# Antibody substitutions against a BON domain

The starting design is an antibody Fv set against a BON domain-containing protein from Hyphomicrobiales.

Target sequence: MGALRHSIDQATAIQKDFEEAYANESGVVGIGISLNDKHDDLAINVQVSKQAIVQKLPKKFDGLDVVVDVVGAVRTF

Starting design: VH: EVQLVQSGAEVKKPGESLRISCKGSGYTFTDHDIEWVRQMPGKGLEWMGDIYPEESEATYSPSFQGHVTISADKSISTAYLQWSSLKASDTAMYYCARNTTDIALMLEYWGQGTLVTVSS VL: DIVMTQTPLSLPVTPGEPASISCKSSQSRLYRKKTKKRLTWYLQKPGQSPQLLIYWGSKRASGVPDRFSGSGSGTDFTLKISRVEAEDVGVYYCQNPRFDSYTFGQGTKLEIK

In silico complex, binder last:
Amino acid sequence: MGALRHSIDQATAIQKDFEEAYANESGVVGIGISLNDKHDDLAINVQVSKQAIVQKLPKKFDGLDVVVDVVGAVRTF
Amino acid sequence: EVQLVQSGAEVKKPGESLRISCKGSGYTFTDHDIEWVRQMPGKGLEWMGDIYPEESEATYSPSFQGHVTISADKSISTAYLQWSSLKASDTAMYYCARNTTDIALMLEYWGQGTLVTVSS
Amino acid sequence: DIVMTQTPLSLPVTPGEPASISCKSSQSRLYRKKTKKRLTWYLQKPGQSPQLLIYWGSKRASGVPDRFSGSGSGTDFTLKISRVEAEDVGVYYCQNPRFDSYTFGQGTKLEIK
């Protein structure tokens, strides 16, 4: 595993901006930090209630990849 | 070279059904929502709803819920807008649109429009 | 639903002069600080489909000249054209897209006087 392009502090700052833009959107149930798909950087990790929400989210945000996990309706309560 | 090609103009009478289409090419059709937008003669743009083609999951503006059906056939990369019973007030230009490659909900690609005329 | 209110609705301009269009959103996040908005501007030239101009309140879409600029925050946003050209005529629309509420402003018709 090579060096990550963002530090945790950088990623957390971007996460706060992402939350301001998306945390209150329908079907968004969680937002956090993970590795991206290539494992070469940190990413915004978004948990959503259904697959259709995936297409409403950006693929990148302020230089971080956005990785989306569908967690189903159980998390929407 | 993303393209959205819509079906041709329609002249209909009140009470008739109609389905118009929007065929996407130059991209992976199931990776992007298709938005439908109405423009009544001399009026502004009105968002009607969208569809996620992979799951055929549609979302509707409250103003259009129950009046139109939005659907897709992913095997032929085509989205549809459909009325079961047209009204004269449905006379309008109808656009389909797709988001940008990396930014959702921001409509960079638009179809050429389909003019629907509903008159007795 | 979010209501997007544009002013003015009609904007006659002499070529070479500046133009400014306001867009106000009815929805406010009263319990939060000002946040970025996905405020988007479109231009529909006569006889054409709409085209994307500005996204995220201030970012220009590909190919949009730098005489177009967007600004604003919270519920109040502005599109400015520093020097209007003849090809800028058309109707300008704002939009604040949300996952379940995607309304356009009423439009501002920019025309040469």
């Amino acid at each position: 595993m090579g060096a990550l392009r963002h530090s945790i502090d950088q990623a957390t700052a971007i996460q706060k901006d992402f939350e301001e833009a998306y945390a209150n959107e329908s079907g968004v149930v969680g937002i956090g930090i993970s590795l991206n798909d290539k494992h070469d950087d940190l990413a915004i990790n978004v948990q959503v209630s259904k697959q259709a929400i995936v297409q409403k989210l950006p693929k990148k945000f302020d230089g971080l990849d956005v990785v989306v996990d569908v967690v189903g309706a159980v998390r929407t309560f | 070279e993303v393209q959205l090609v819509q079906s041709g103009a329609e002249v209909k009478k009140p009470g008739e059904s109609l389905r118009i289409s929007c065929k996407g090419s130059g991209y992976t059709f199931t990776d992007h929502d298709i938005e439908w937008v109405r423009q009544m003669p001399g009026k502004g743009l009105e968002w009607m709803g969208d569809i996620y083609p992979e799951e055929s999951e549609a979302t509707y503006s409250p103003s259009f819920q129950g009046h139109v059906t939005i659907s897709a056939d992913k095997s032929i990369s085509t989205a549809y807008l459909q009325w079961s019973s047209l009204k004269a007030s449905d006379t309008a230009m109808y656009y389909c649109a797709r988001n940008t490659t990396d930014i959702a909900l921001m409509l960079e690609y638009w179809g050429q429009g389909t003019l629907v005329t509903v008159s007795s | 639903d979010i209501v997007m209110t544009q002013t003015p609705l009609s904007l006659p301009v002499t070529p070479g002069e500046p133009a400014s269009i306001s867009c106000k959103s009815s929805q406010s996040r009263l319990y939060r600080k000002k946040t970025k908005k996905r405020l988007t501007w479109y231009l529909q030239k006569p006889g054409q489909s709409p085209q994307l101009l500005i996204y995220w309140g201030s970012k220009r879409a590909s190919g949009v000249p730098d005489r177009f600029s967007g600004s604003g925050s919270g519920t109040d946003f502005t599109l400015k054209i520093s020097r209007v050209e003849a090809e800028d005529v058309g109707v300008y629309y704002c939009q604040n897209p949300r996952f379940d509420s995607y309304t356009f402003g009423q439009g501002t018709k920019l025309e040469i006087k």

Structures and binding changes here come from computation, with nothing measured at the bench. H: and L: mark heavy- and light-chain residues, numbered sequentially along each chain; unprefixed residues are the target's.

The heavy chain faces the target's helical stretch Q51–K56. H:D33 and H:D50 form salt bridges with K56, H:L105 lies against it, H:Y52 covers Q51, A52 and Q55, and H:E57 pairs with K50. The light chain meets the helix at A21 and Y22 and the following loop, where L:R38 and L:R98 pair with E25. L:F99 spans both regions.

Each step modifies the incumbent, the best design so far, and is compared with it.

## Step 1: L:R38Y

Can tyrosine replace this CDR-L1 arginine?

Prediction: Binding is predicted to weaken greatly, and the incumbent stays. Arginine pairs with E25 and hydrogen-bonds to the A21 backbone. The variant has no reliable modelled pose, so the lost positive charge is only a plausible cause.

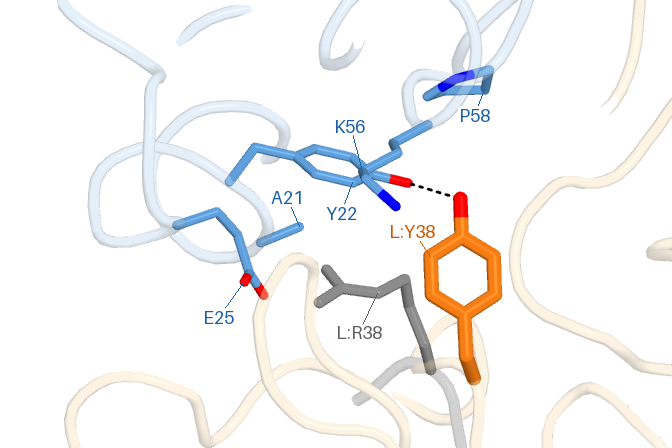
L:R38Y near target A21, Y22, E25, K56 and P58, with the old side chain gray, the new one orange and target residues blue. Each close-up shows one of several predicted models, with close polar atoms joined by dashes; only those that persist from model to model count as bonds in the text.

## Step 2: H:D33W

What does tryptophan do at this CDR-H1 position?

Prediction: The variant is predicted to bind better and becomes the incumbent. Aspartate's salt bridge with K56 gives way to a ring that lies across A52, Q55 and K56 and hydrogen-bonds to the A52 backbone. Covering the helix apparently outweighs the charge pair.

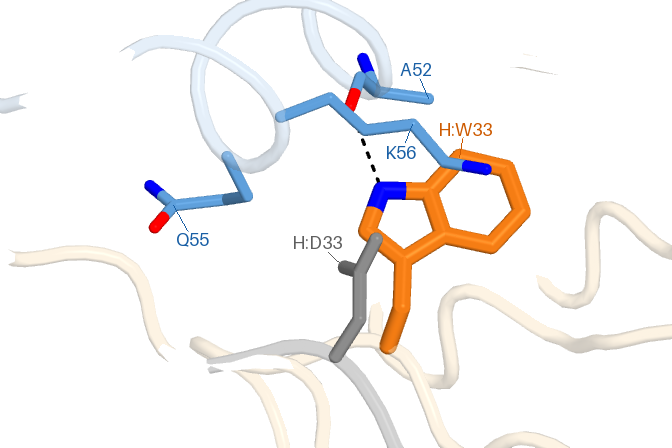
H:D33W beside target A52, Q55 and K56.

## Step 3: L:R98P

How does proline fare in CDR-L3?

Prediction: It is predicted to weaken binding sharply and is discarded. Arginine rests against E25 and forms a salt bridge with it. Proline removes the charge and constrains the backbone; without a dependable pose, either could be responsible.

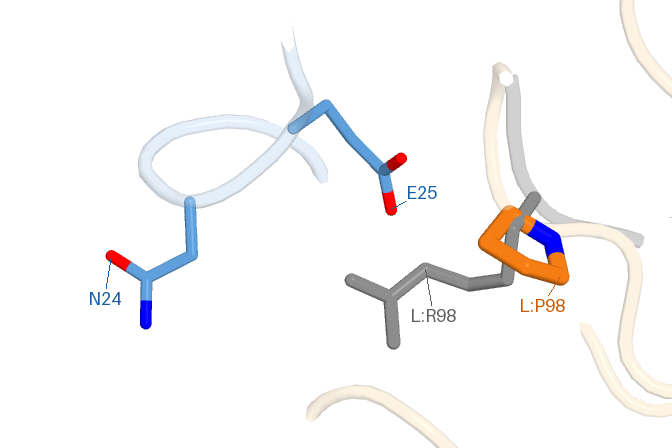
L:R98P near target N24 and E25.

## Step 4: H:W33S

What if the tryptophan shrinks to serine?

Prediction: This design is predicted to bind far worse, so tryptophan stays. Serine only grazes Q55, giving up the helix coverage and the A52 hydrogen bond. A new backbone hydrogen bond from H:H32 to Q55 seems poor compensation.

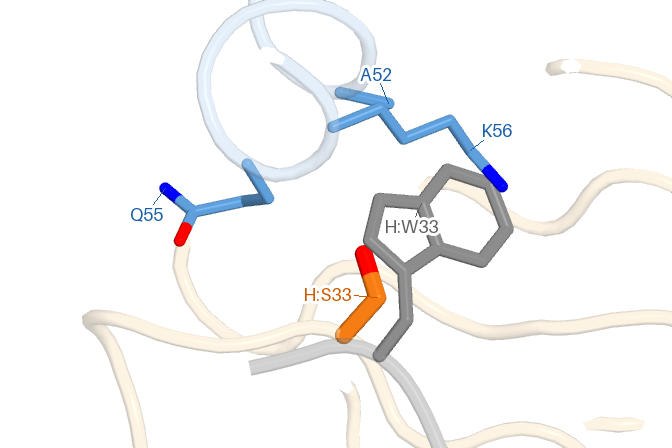
H:W33S with target A52, Q55 and K56.

## Step 5: L:R38K

How does lysine compare with arginine?

Prediction: Predicted binding is essentially unchanged, and arginine remains. Lysine preserves the E25 salt bridge and Y22 contact, and hydrogen-bonds to the A21 backbone. Taken with step 1, this suggests that a long, positive side chain is what counts.

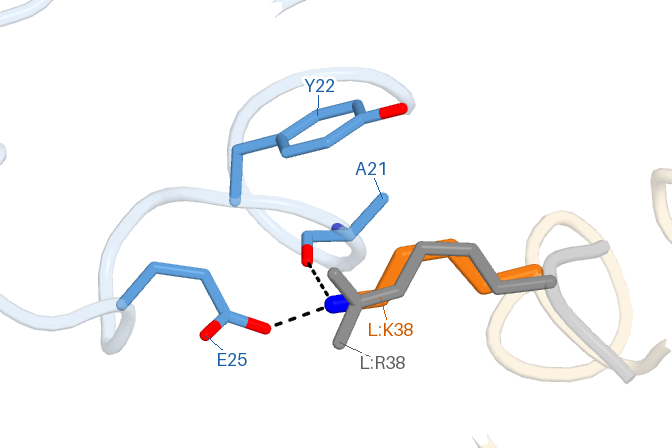
L:R38K beside target A21, Y22 and E25.

## Step 6: H:E35Q

What follows from neutralizing this heavy-chain glutamate?

Prediction: Binding is expected to stay level, and the incumbent stands. Glutamate only brushes K56 and glutamine makes no lasting contact, so this charge appears to contribute little.

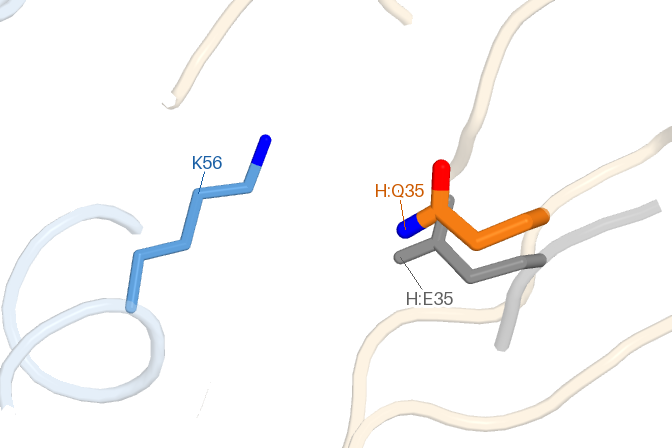
H:E35Q near target K56.

## Step 7: H:N99L

What does leucine do at the base of CDR-H3?

Prediction: It is predicted to strengthen binding and is carried forward. Asparagine has no stable target contact, whereas leucine lies against K56. H:T101 also settles against K56 and L:Y102 hydrogen-bonds to it, while contacts elsewhere with V28, L57 and K59 lapse. A snugger enclosure of the lysine may explain the gain.

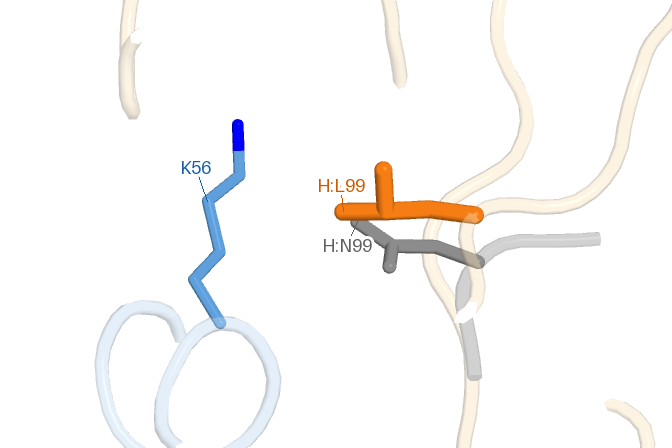
H:N99L beside target K56.

## Step 8: H:E55Y + L:Y31E + L:T35E

How do a CDR-H2 tyrosine and added CDR-L1 acids fare together?

Prediction: The set leaves predicted binding about the same and is not kept. H:Y55 meets Q51 as glutamate does. L:31 stays clear of the target, L:E35 loses threonine's contact with A21, and H:E57 gains one with A52.

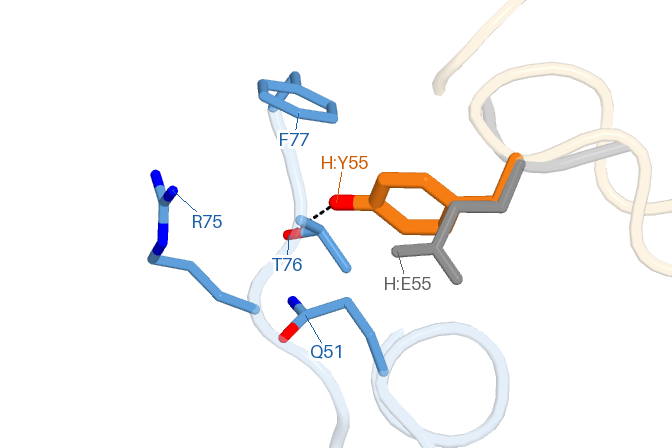
H:E55Y with target Q51, R75, T76 and F77.

## Step 9: H:T101R + L:Y31F + L:R32M

What happens with a CDR-H3 arginine and a less polar CDR-L1?

Prediction: The variant is predicted to bind about equally well, so the incumbent holds. H:R101 trades threonine's K56 contact for Q55 and K59, keeps the L57 backbone hydrogen bond and adds one to V54, but brings its positive charge near K59. L:M32 settles against E20 and N24; L:F31 stays clear. Gains and losses may cancel.

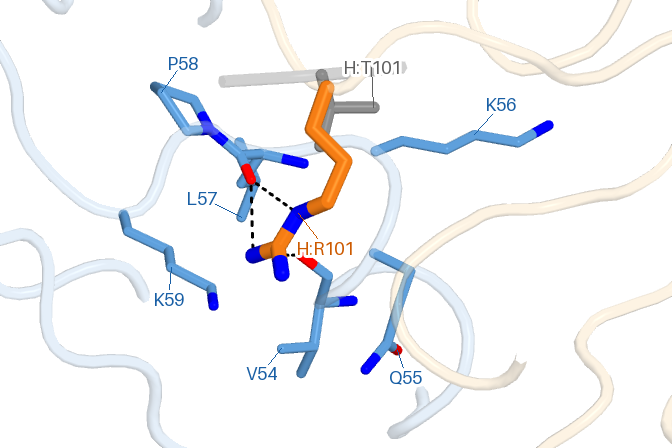
H:T101R alongside target V54, Q55, K56, L57, P58 and K59.

## Step 10: H:L105A + L:T35P + L:R38I

How do these nonpolar replacements behave together?

Prediction: They are predicted to weaken binding and are dropped. H:A105 no longer reaches K56, and L:P35 leaves A21 to skim E20. L:I38 touches A21 but forfeits the backbone hydrogen bond and E25 salt bridge. That fits a need for charge at L:38, though the effects cannot be separated.

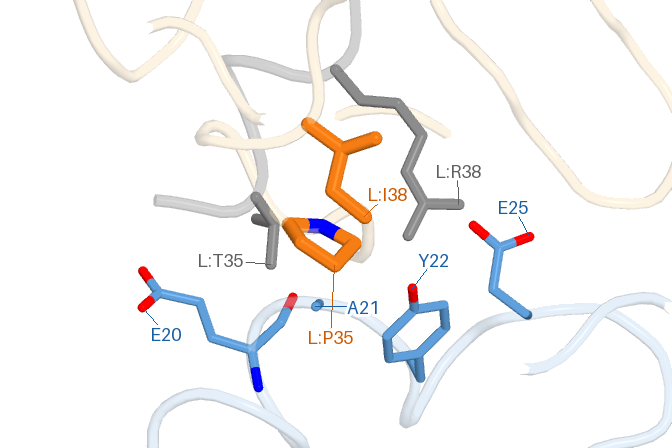
L:R38I and L:T35P near target E20, A21, Y22 and E25.

## Step 11: H:D50W + H:T101I + L:Y31F

What if these polar groups give way to hydrophobic ones?

Prediction: The design is predicted to bind much worse and is set aside. H:W50 contacts K56 without aspartate's salt bridge, and L:Y102 loses its hydrogen bond to that lysine. H:I101 meets K59 instead of K56 and L57; L:F31 remains clear. Enclosing K56 without its polar partners is a likely cost, but no substitution is tested alone.

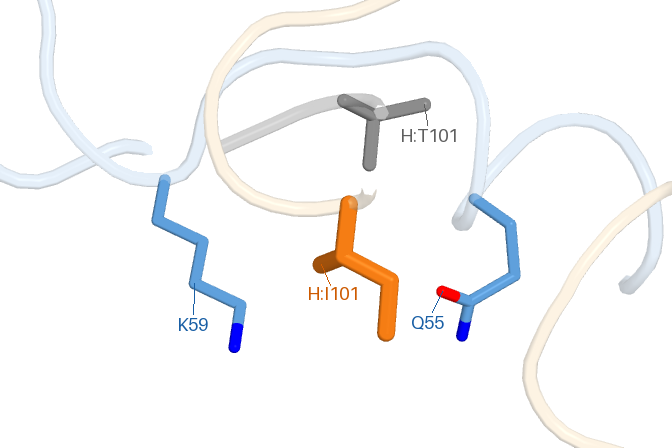
H:T101I near target Q55 and K59, with the old binder laid onto the new pose.

## Step 12: L:K34A

What does trimming this CDR-L1 lysine do?

Prediction: No appreciable change in binding is predicted, and lysine stays. It only skims E20, and alanine only skims E20 and A21, consistent with a peripheral position.

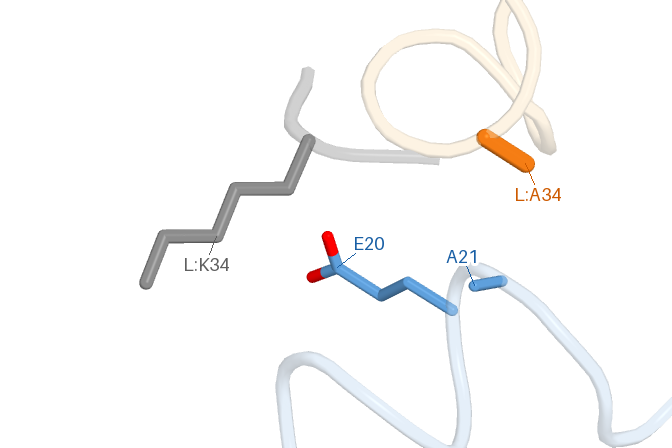
L:K34A near target E20 and A21, with the old binder overlaid on the new pose.

## Step 13: H:L99V

How does the shorter valine compare?

Prediction: The two are predicted to bind similarly, and leucine is retained. Valine loses the K56 contact and merely brushes Q55. Direct contact with K56 therefore seems insufficient to explain step 7; nonpolar character here may matter more.

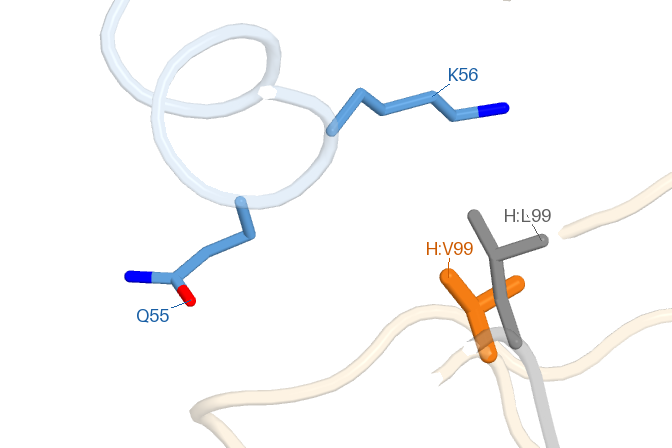
H:L99V near target Q55 and K56.

## Step 14: L:D100H

What does histidine do at this CDR-L3 position?

Prediction: Binding is predicted to weaken, so aspartate stays. Aspartate lightly touches S26 and K56; histidine, I53 and K56. Nearby, L:R98 loses its E25 salt bridge and L:F99 its backbone hydrogen bond to K56. Although H:E35 now pairs with K56, disturbing the loop probably costs more.

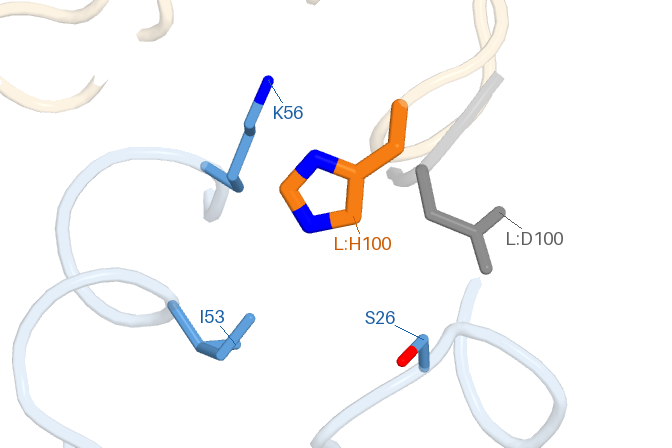
L:D100H with target S26, I53 and K56.

## Step 15: H:A104G + L:Y31A + L:K36R

What comes of pairing smaller residues with a lysine-to-arginine swap?

Prediction: The combination is predicted to bind better and becomes the incumbent. None of the replaced residues holds a steady target contact. Afterwards H:G104 grazes Y22, L:R36 grazes E20, A21 and N24, and L:A31 stays clear. Such faint contacts neither explain the gain nor single out a substitution.

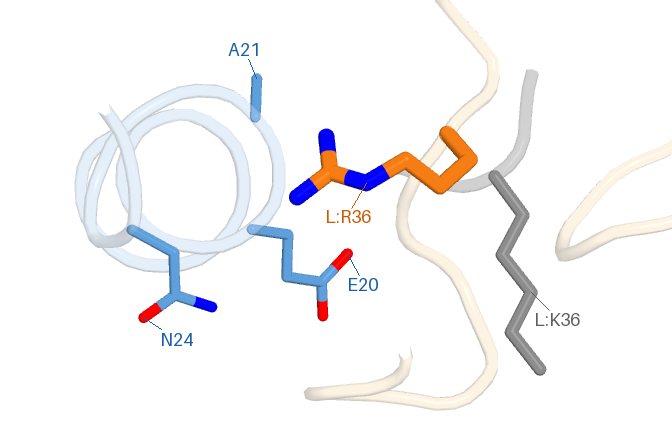
L:K36R near target E20, A21 and N24.

## Step 16: H:W33N

Can asparagine stand in for tryptophan?

Prediction: A large loss of binding is predicted, and tryptophan remains. Asparagine just brushes Q55 and K56, without the A52 hydrogen bond. H:L99 and L:Y102 also let go of K56, suggesting that the ring helps organize its surroundings.

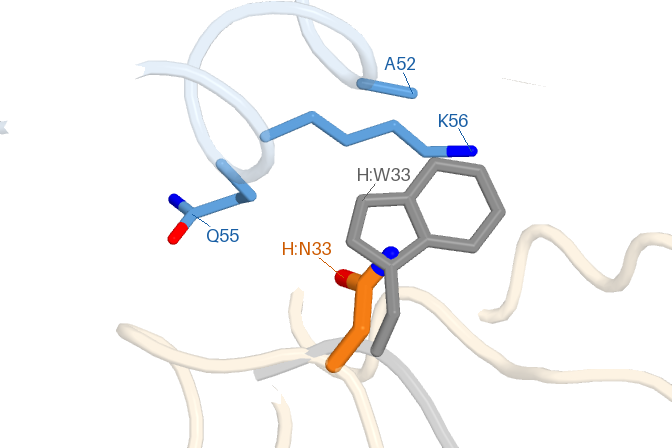
H:W33N beside target A52, Q55 and K56.

## Step 17: H:E55D + L:P97D + L:R98L

How does the design respond to a shorter CDR-H2 acid and an altered CDR-L3?

Prediction: It is predicted to bind worse, and the incumbent stands. H:D55 loses Q51, and L:D97 loses proline's slight touch on E25. L:L98 still lies against E25 but lacks the salt bridge and the hydrogen bond to the N24 backbone. Losing that charge is a likely contributor, echoing step 3.

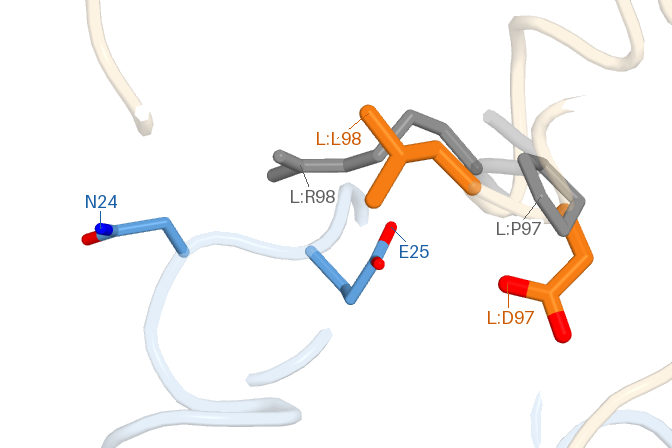
L:R98L and L:P97D near target N24 and E25.

## Step 18: L:R32T

What does threonine do at this CDR-L1 position?

Prediction: Predicted binding hardly moves, and arginine is kept. Arginine has no persistent contact, while threonine rests against E20 and hydrogen-bonds to its backbone. Added contacts at this edge need not bring a gain.

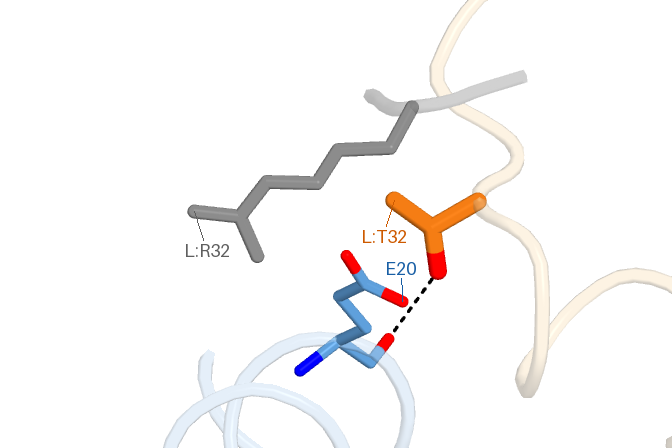
L:R32T beside target E20, with the old binder placed on the new pose.

## The resulting design

The best design comes from step 15 and carries H:D33W + H:N99L + H:A104G + L:Y31A + L:K36R. It is predicted to bind far better than the start, with a confidently modelled interface.

Final design: VH: EVQLVQSGAEVKKPGESLRISCKGSGYTFTDHWIEWVRQMPGKGLEWMGDIYPEESEATYSPSFQGHVTISADKSISTAYLQWSSLKASDTAMYYCARLTTDIGLMLEYWGQGTLVTVSS VL: DIVMTQTPLSLPVTPGEPASISCKSSQSRLARKKTRKRLTWYLQKPGQSPQLLIYWGSKRASGVPDRFSGSGSGTDFTLKISRVEAEDVGVYYCQNPRFDSYTFGQGTKLEIK

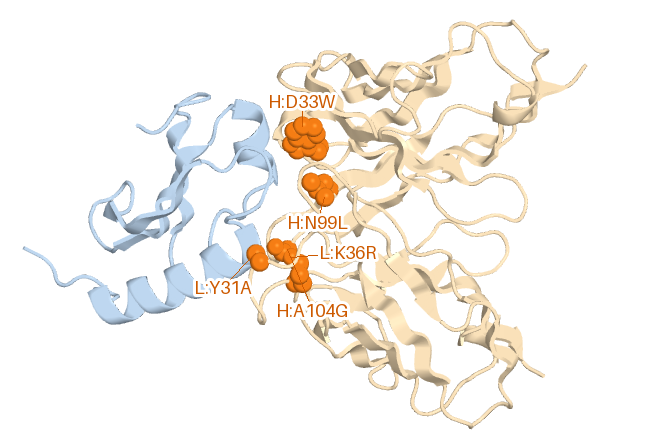
The final complex, with the target pale blue, the binder pale orange and side chains that differ from the start as orange spheres.

## What this target wants

Around K56, the predictions favor a mixed enclosure: tryptophan at H:33 across the helix, leucine or valine at H:99, and polar partners for the lysine's charge, H:D50 and L:Y102. H:T101 and H:L105 also line this site, though they and H:D50 are changed only in combinations.

At E25, they favor positive side chains: arginine or lysine at L:38, and arginine at L:98. L:F99 spans the two sites, H:Y52 covers the helix and H:E57 pairs with K50 in the final model, but none of these is varied. H:35, L:31, L:32 and L:34 appear tolerant.

The predictions argue against small polar residues at H:33, uncharged replacements for the partners of E25, histidine at L:100, and hydrophobic changes that strip K56 of its polar contacts.